User: The target is the putative damage-inducible protein DinB from Bacillales.

Target sequence: MLSTDLLLREFTEEVKTTRRVLQCIPEEKLSWTPHPKSLSLGQLAYHVAVIPGELAMFLSELTREVPSVPFPEATSLSELLSALDRSEATATAQLSAWGEDDLMAEWKMVQGDQTIIAVPRIVMMRSILFNHWYHHRGQILVYLRLLDVPVPAVYGSSADENPF

Starting nanobody, numbered sequentially: QVQLQESGGGLVQPGGSLRLSCAASGRIFSNSVISWFRQAPGKEREFVATALWSKDVTFYADSVQGRFTVSRDNAKNTVYLQMNSLKPEDTAVYYCAIEQPYKTITPGHYWGQGTQVTVSS

Structure prediction before any mutation:
Amino acid sequence: MLSTDLLLREFTEEVKTTRRVLQCIPEEKLSWTPHPKSLSLGQLAYHVAVIPGELAMFLSELTREVPSVPFPEATSLSELLSALDRSEATATAQLSAWGEDDLMAEWKMVQGDQTIIAVPRIVMMRSILFNHWYHHRGQILVYLRLLDVPVPAVYGSSADENPF
Amino acid sequence: QVQLQESGGGLVQPGGSLRLSCAASGRIFSNSVISWFRQAPGKEREFVATALWSKDVTFYADSVQGRFTVSRDNAKNTVYLQMNSLKPEDTAVYYCAIEQPYKTITPGHYWGQGTQVTVSS
Repeated sequence: MLSTDLLLREFTEEVKTTRRVLQCIPEEKLSWTPHPKSLSLGQLAYHVAVIPGELAMFLSELTREVPSVPFPEATSLSELLSALDRSEATATAQLSAWGEDDLMAEWKMVQGDQTIIAVPRIVMMRSILFNHWYHHRGQILVYLRLLDVPVPAVYGSSADENPF
Repeated sequence: QVQLQESGGGLVQPGGSLRLSCAASGRIFSNSVISWFRQAPGKEREFVATALWSKDVTFYADSVQGRFTVSRDNAKNTVYLQMNSLKPEDTAVYYCAIEQPYKTITPGHYWGQGTQVTVSS
């Protein structure tokens, strides 16, 4: 019973949760930021939308050069949901393709001839894809609270929503 | 740069079949992901199916599982969606899309213009 099946099942459920969170975003506040050093709501939300697809594809090659990581700002809810759709399709395809040997294969990030990271692919998938995704999704909930938007329940009740 | 053109849509009776084609021009990388989406009038676009370009790996939305099949002809740079046992709720514009590696972390993404499928009694 392969960990890939469990990862795909985890992803399938978590993308539904992510879609619910993105749908709560007030479109007129996408340029708002809680601090000059912080991402805007539109940048953060777009990042959350694309993490699965971007990182699944990034990890699909066993060696990658250190990438440029832009933070484009979404300007509409339609743009966010469209990005999540593409991200879901890409991540689903890549996760469906990996068996145990693929997960345990050494993955490398390099800069020129220098190896920066060399770990099993599963280590990167857990850290920069799944944990990273949930980390930033949690930040969206704080942004919503600061903007006086009702906060959806994620992994349990919020002050605004009881999922039970 | 990749350009996509869907074809094969049309009017069909419930229970019928259609085969959609998505012809790609330009270079498709081995780890590219090809997907089918659809959008019914007044509804949001929804996922239908996804496949890897270089491997025989496919995944389907629950609503089409067992009825739709993705295949590809790499020599023709073409992806197919075989749609069997069509239902009125399958009526939509069908789009193919490709996501593929790029020099930034953001993949290149390309969409076709869509092809209409109408399932009508």

Expert: The structures and binding changes described here are computational predictions, not observations.

User: What does Val33Ser do in the binder's CDR1?

Expert: Predicted binding is much weaker. Val33 rests against the target's helical Thr90, Ala93 and Gln94, whereas the serine candidate cannot be placed reliably. A small polar side chain probably gives up useful nonpolar contact with that helix.

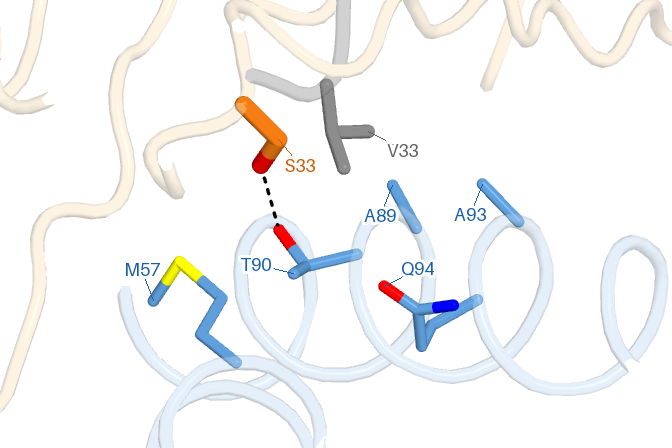
Val33Ser near target Thr90, Ala93 and Gln94, with the old side chain in gray, the new one in orange and target residues in blue. Here and below, any dashes link polar atoms that lie close in one sampled model; a bond that most other predictions lack is treated as absent in the text.

User: What about Pro107Arg in CDR3?

Expert: This edit is computed to be highly unfavorable. Pro107 lies against the target's Glu54 and Met57 on another helix. Arginine might seem a natural partner for Glu54, but no dependable binding arrangement emerges. Its long, charged side chain may fit this patch poorly.

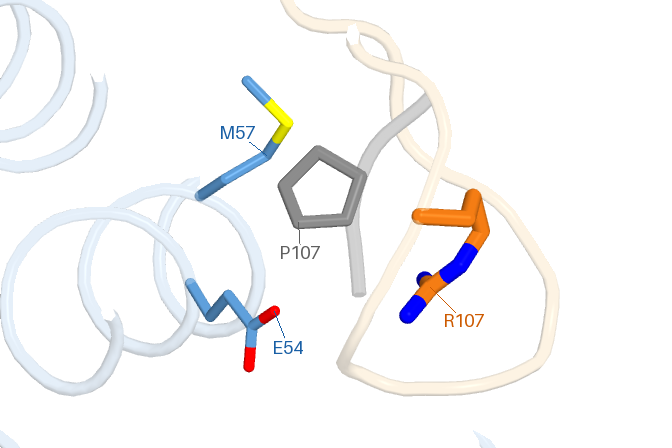
Pro107Arg beside target Glu54 and Met57.

User: How does Ile105Glu, also in CDR3, fare?

Expert: It is predicted to diminish binding sharply. Ile105 contacts the target's Glu54, Phe58, Pro67 and Val69, and its backbone hydrogen-bonds to that of target Ser68. The glutamate candidate's placement is uncertain, plausibly because a negative charge is unwelcome among nonpolar residues and next to Glu54.

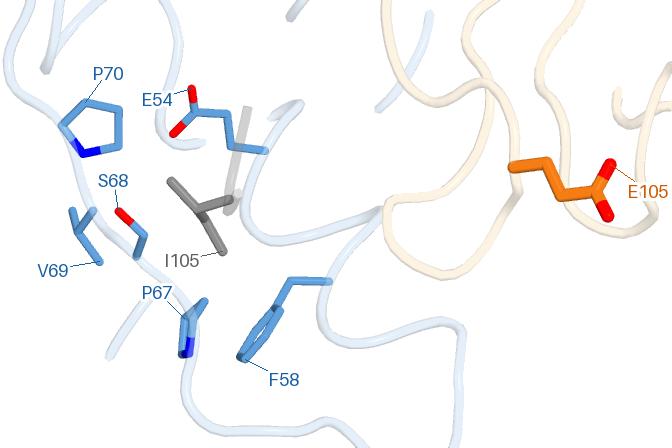
Ile105Glu overlaid on the parent's pose, with target Glu54, Phe58, Pro67, Ser68 and Val69.

User: And Ile105His at the same position?

Expert: Predicted binding is weaker. His105 touches target Ser68 but loses the backbone hydrogen bond and isoleucine's other contacts, suggesting that a flat, polar ring fills this site less well. Elsewhere, binder Asn31 trades its backbone hydrogen bond with target Gln94 for a hydrogen bond to Glu61.

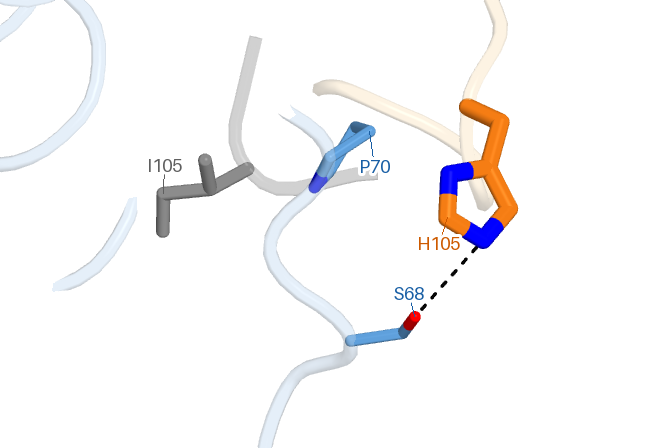
Ile105His near target Ser68 and Pro70, with the parent overlaid on the new pose.

User: What happens with Ile105Pro?

Expert: The edit is computed to be strongly unfavorable, and the model finds no convincing complex. Proline is nonpolar, but it restricts the backbone, lacks an amide hydrogen and probably cannot reach target Phe58 and Val69 as isoleucine does. The starting nanobody remains the parent sequence.

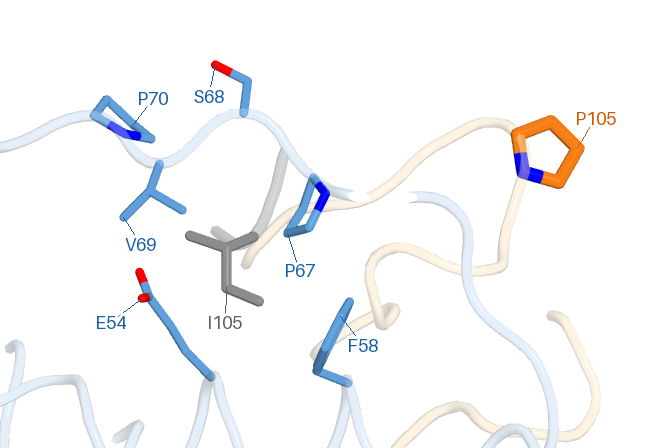
Ile105Pro overlaid on the parent's pose, with target Glu54, Phe58, Pro67, Ser68 and Val69.

User: How does Pro107Leu in CDR3 compare?

Expert: It is predicted to boost binding, so this candidate becomes the parent sequence. Leucine meets the same target residues as proline, Glu54 and Met57, but may cover their nonpolar portions more fully.

Binder Asn31 also gains a hydrogen bond to target Glu61 while losing those to Ser60 and Gln94, and binder Thr106 loses its bond to target Glu54. The benefit may therefore reflect both local fit and a shift in the wider interface.

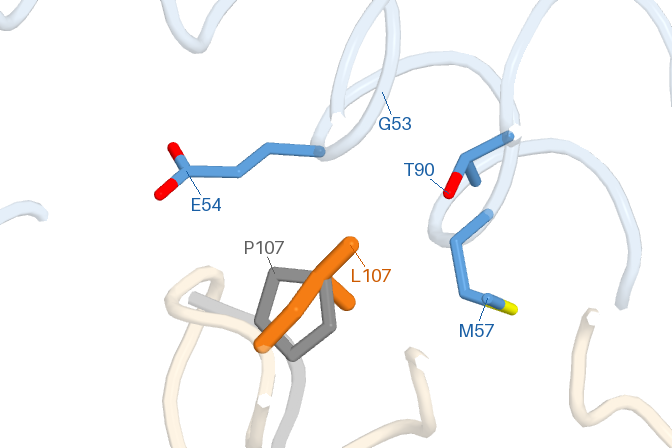
Pro107Leu among target Gly53, Glu54, Met57 and Thr90.

User: With Leu107 in place, what does Glu99Gln do in CDR3?

Expert: Predicted binding becomes far weaker. Glu99 forms a salt bridge with the target's helical Arg86. Glutamine is similar in size and still touches Arg86, but it is neutral and the bridge disappears, which points to the negative charge as the important feature.

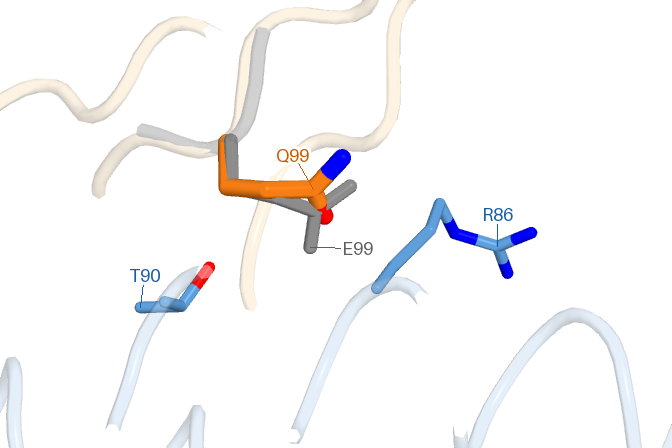
Glu99Gln beside target Arg86 and Thr90.

User: What about Thr104Ser in the same loop?

Expert: This edit is computed to be favorable and joins Leu107 in the parent sequence. Thr104 simply leans against target Ser68. Ser104 hydrogen-bonds to that residue's backbone and uses its own backbone to bond with target Arg64. Removing threonine's methyl group may let the loop settle into better hydrogen-bonding geometry.

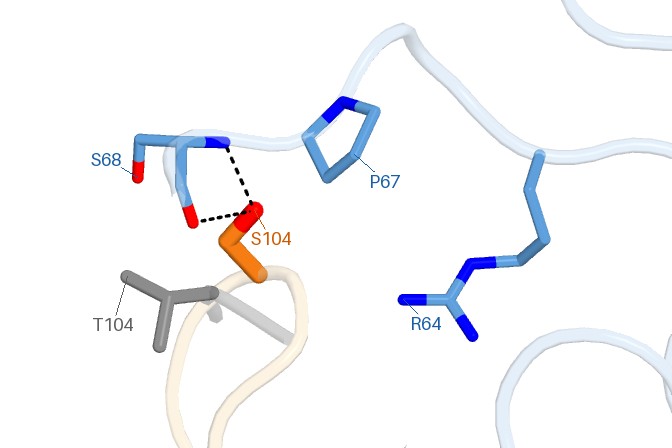
Thr104Ser with target Arg64, Pro67 and Ser68.

User: How does Val33Tyr in CDR1 turn out?

Expert: It is predicted to diminish binding greatly. In the parent sequence, Val33 sits against target Thr90 and Ala93, but with tyrosine there is no trustworthy placement. The ring may be too bulky. Together with the serine result, this suggests a preference for a compact nonpolar side chain.

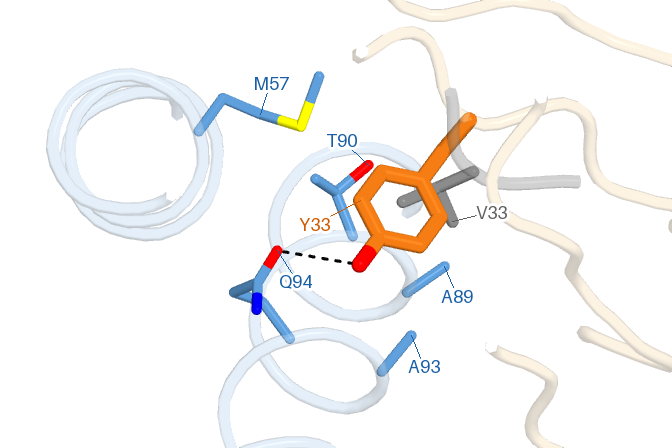
Val33Tyr near target Met57, Thr90, Ala93 and Gln94.

User: And Gln100Met in CDR3?

Expert: Predicted binding is much weaker. Gln100 only grazes target Met57, and methionine makes no consistent target contact. Binder Ser104 loses its hydrogen bonds to target Arg64 and Ser68, while the backbone of binder Tyr102 bonds to Arg64 instead. Gln100 may thus help shape the loop despite making little contact itself.

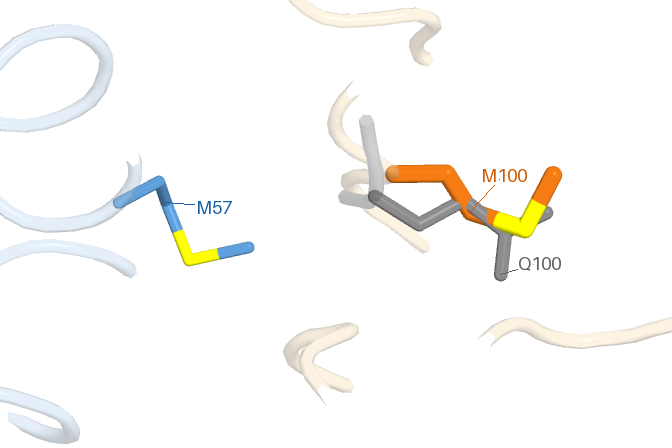
Gln100Met near target Met57.

User: What does Leu52Gly do in CDR2?

Expert: It is computed to be unfavorable. Leu52 contacts target Ala93, whereas glycine has no side chain and keeps no lasting contact. Lost nonpolar packing is a likely cause, perhaps along with added loop flexibility.

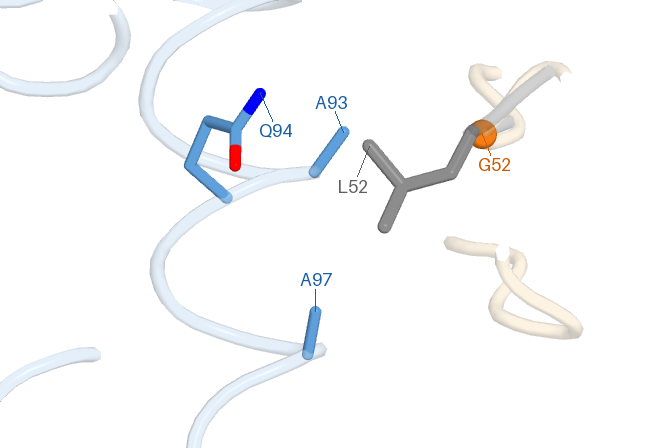
Leu52Gly beside target Ala93, Gln94 and Ala97.

User: What about Leu107Ala in CDR3?

Expert: This candidate's predicted binding is far weaker. Alanine only brushes target Glu54 and Met57, where leucine fits closely. Being nonpolar is apparently not enough, as the side chain also needs sufficient reach.

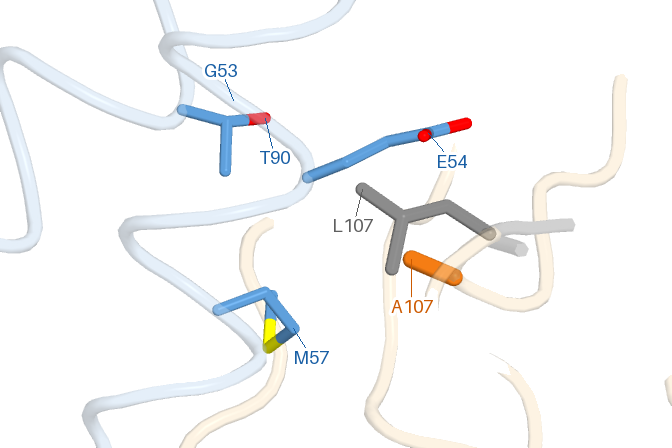
Leu107Ala among target Gly53, Glu54, Met57 and Thr90.

User: How does Ser104Arg in CDR3 fare?

Expert: It is predicted to diminish binding substantially. Arg104 keeps the backbone hydrogen bond to target Arg64, bonds to the backbone of target Val66, and lies against Pro67 and Ser68. However, serine's bond to the Ser68 backbone is gone. The contacts alone do not explain so large a drop, though serine's advantage over both threonine and arginine suggests that small size and that particular bond matter.

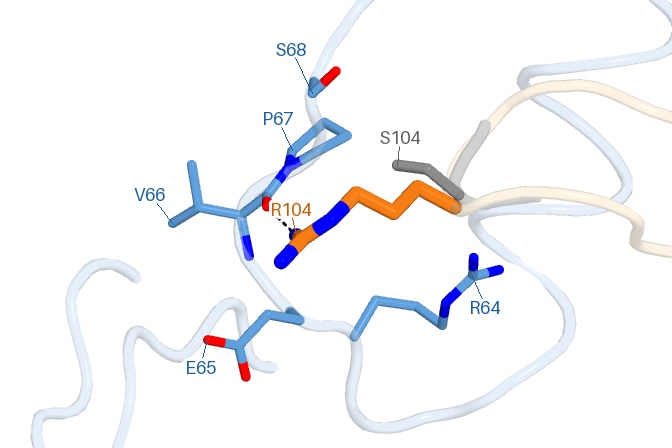
Ser104Arg alongside target Arg64, Val66, Pro67 and Ser68.

User: What happens with Leu107Tyr?

Expert: The edit is computed to be very unfavorable. Tyrosine retains contact with target Glu54 and Met57 and adds Gly53, but binder Ser104 loses its hydrogen bonds to target Arg64 and Ser68. The backbones of binder Tyr102 and Ile105 take over those respective partners, and binder Thr106 meets target Pro70. The large ring may push CDR3 into a less suitable arrangement despite the new contacts.

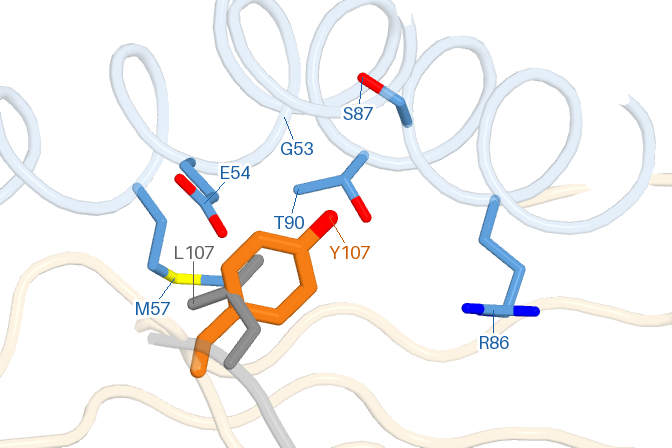
Leu107Tyr with target Gly53, Glu54, Met57, Arg86 and Thr90.

User: And Ala51Trp in CDR2?

Expert: Predicted binding is stronger, and the edit is carried into the parent sequence. Both alanine and tryptophan make only glancing contact with target Ala93, so direct contact does not explain the gain.

In the binder's framework, Phe37 gains contact with target Ala89, and Phe47 with target Glu88. Binder Leu52 shifts from target Ala93 to Gln94, while binder Val57 loses target Ala97. Tryptophan may act indirectly, adjusting how this face of the nanobody sits on the helix.

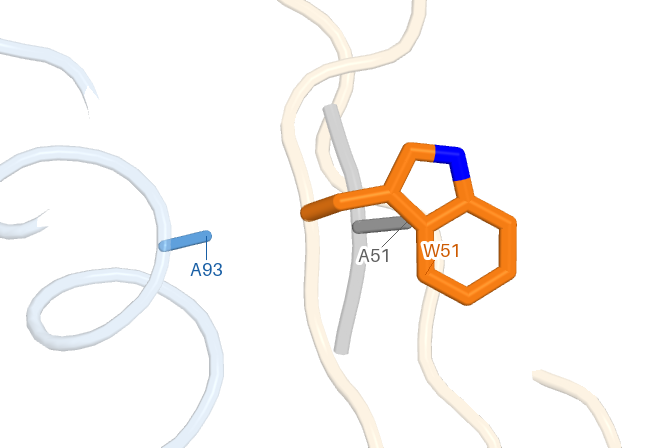
Ala51Trp near target Ala93.

User: Which candidate is best overall?

Expert: It is Ala51Trp + Thr104Ser + Pro107Leu, whose predicted binding is much stronger than the starting nanobody's and whose interface is modelled with confidence.

Final sequence: QVQLQESGGGLVQPGGSLRLSCAASGRIFSNSVISWFRQAPGKEREFVATWLWSKDVTFYADSVQGRFTVSRDNAKNTVYLQMNSLKPEDTAVYYCAIEQPYKSITLGHYWGQGTQVTVSS

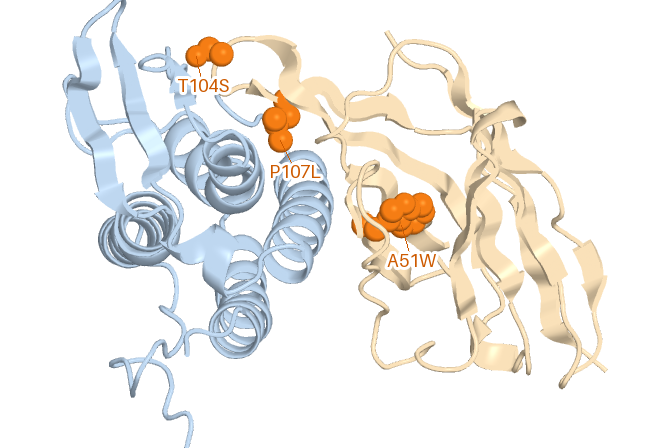
The whole final complex, with the target in pale blue, the binder in pale orange and the side chains changed by Ala51Trp + Thr104Ser + Pro107Leu as orange spheres.

User: What does this target want from a binder?

Expert: In CDR3, the predictions favor branched nonpolar side chains: Ile105 against the target patch around Phe58, Pro67 and Val69, and Leu107 against target Glu54 and Met57. They also favor a negative charge at binder position 99 to pair with target Arg86, and a small serine at 104 to hydrogen-bond with target Arg64 and Ser68.

Along the target helix from Asp85 to Ala97, they favor the binder's compact Val33 and nonpolar Leu52, with Trp51 apparently in a supporting role. Binder Phe37, Phe47, Thr50, Phe59, His109 and Trp111 also line this helix, although no edit tests them.

The predictions argue against serine or tyrosine at binder position 33, glycine at 52, neutral glutamine at 99, arginine at 104, and glutamate, histidine or proline at 105. At 107, alanine appears too short, and arginine or tyrosine too large or polar. They also favor keeping Gln100 over methionine, probably because it helps CDR3 hold the shape that lets Ser104 make its hydrogen bonds.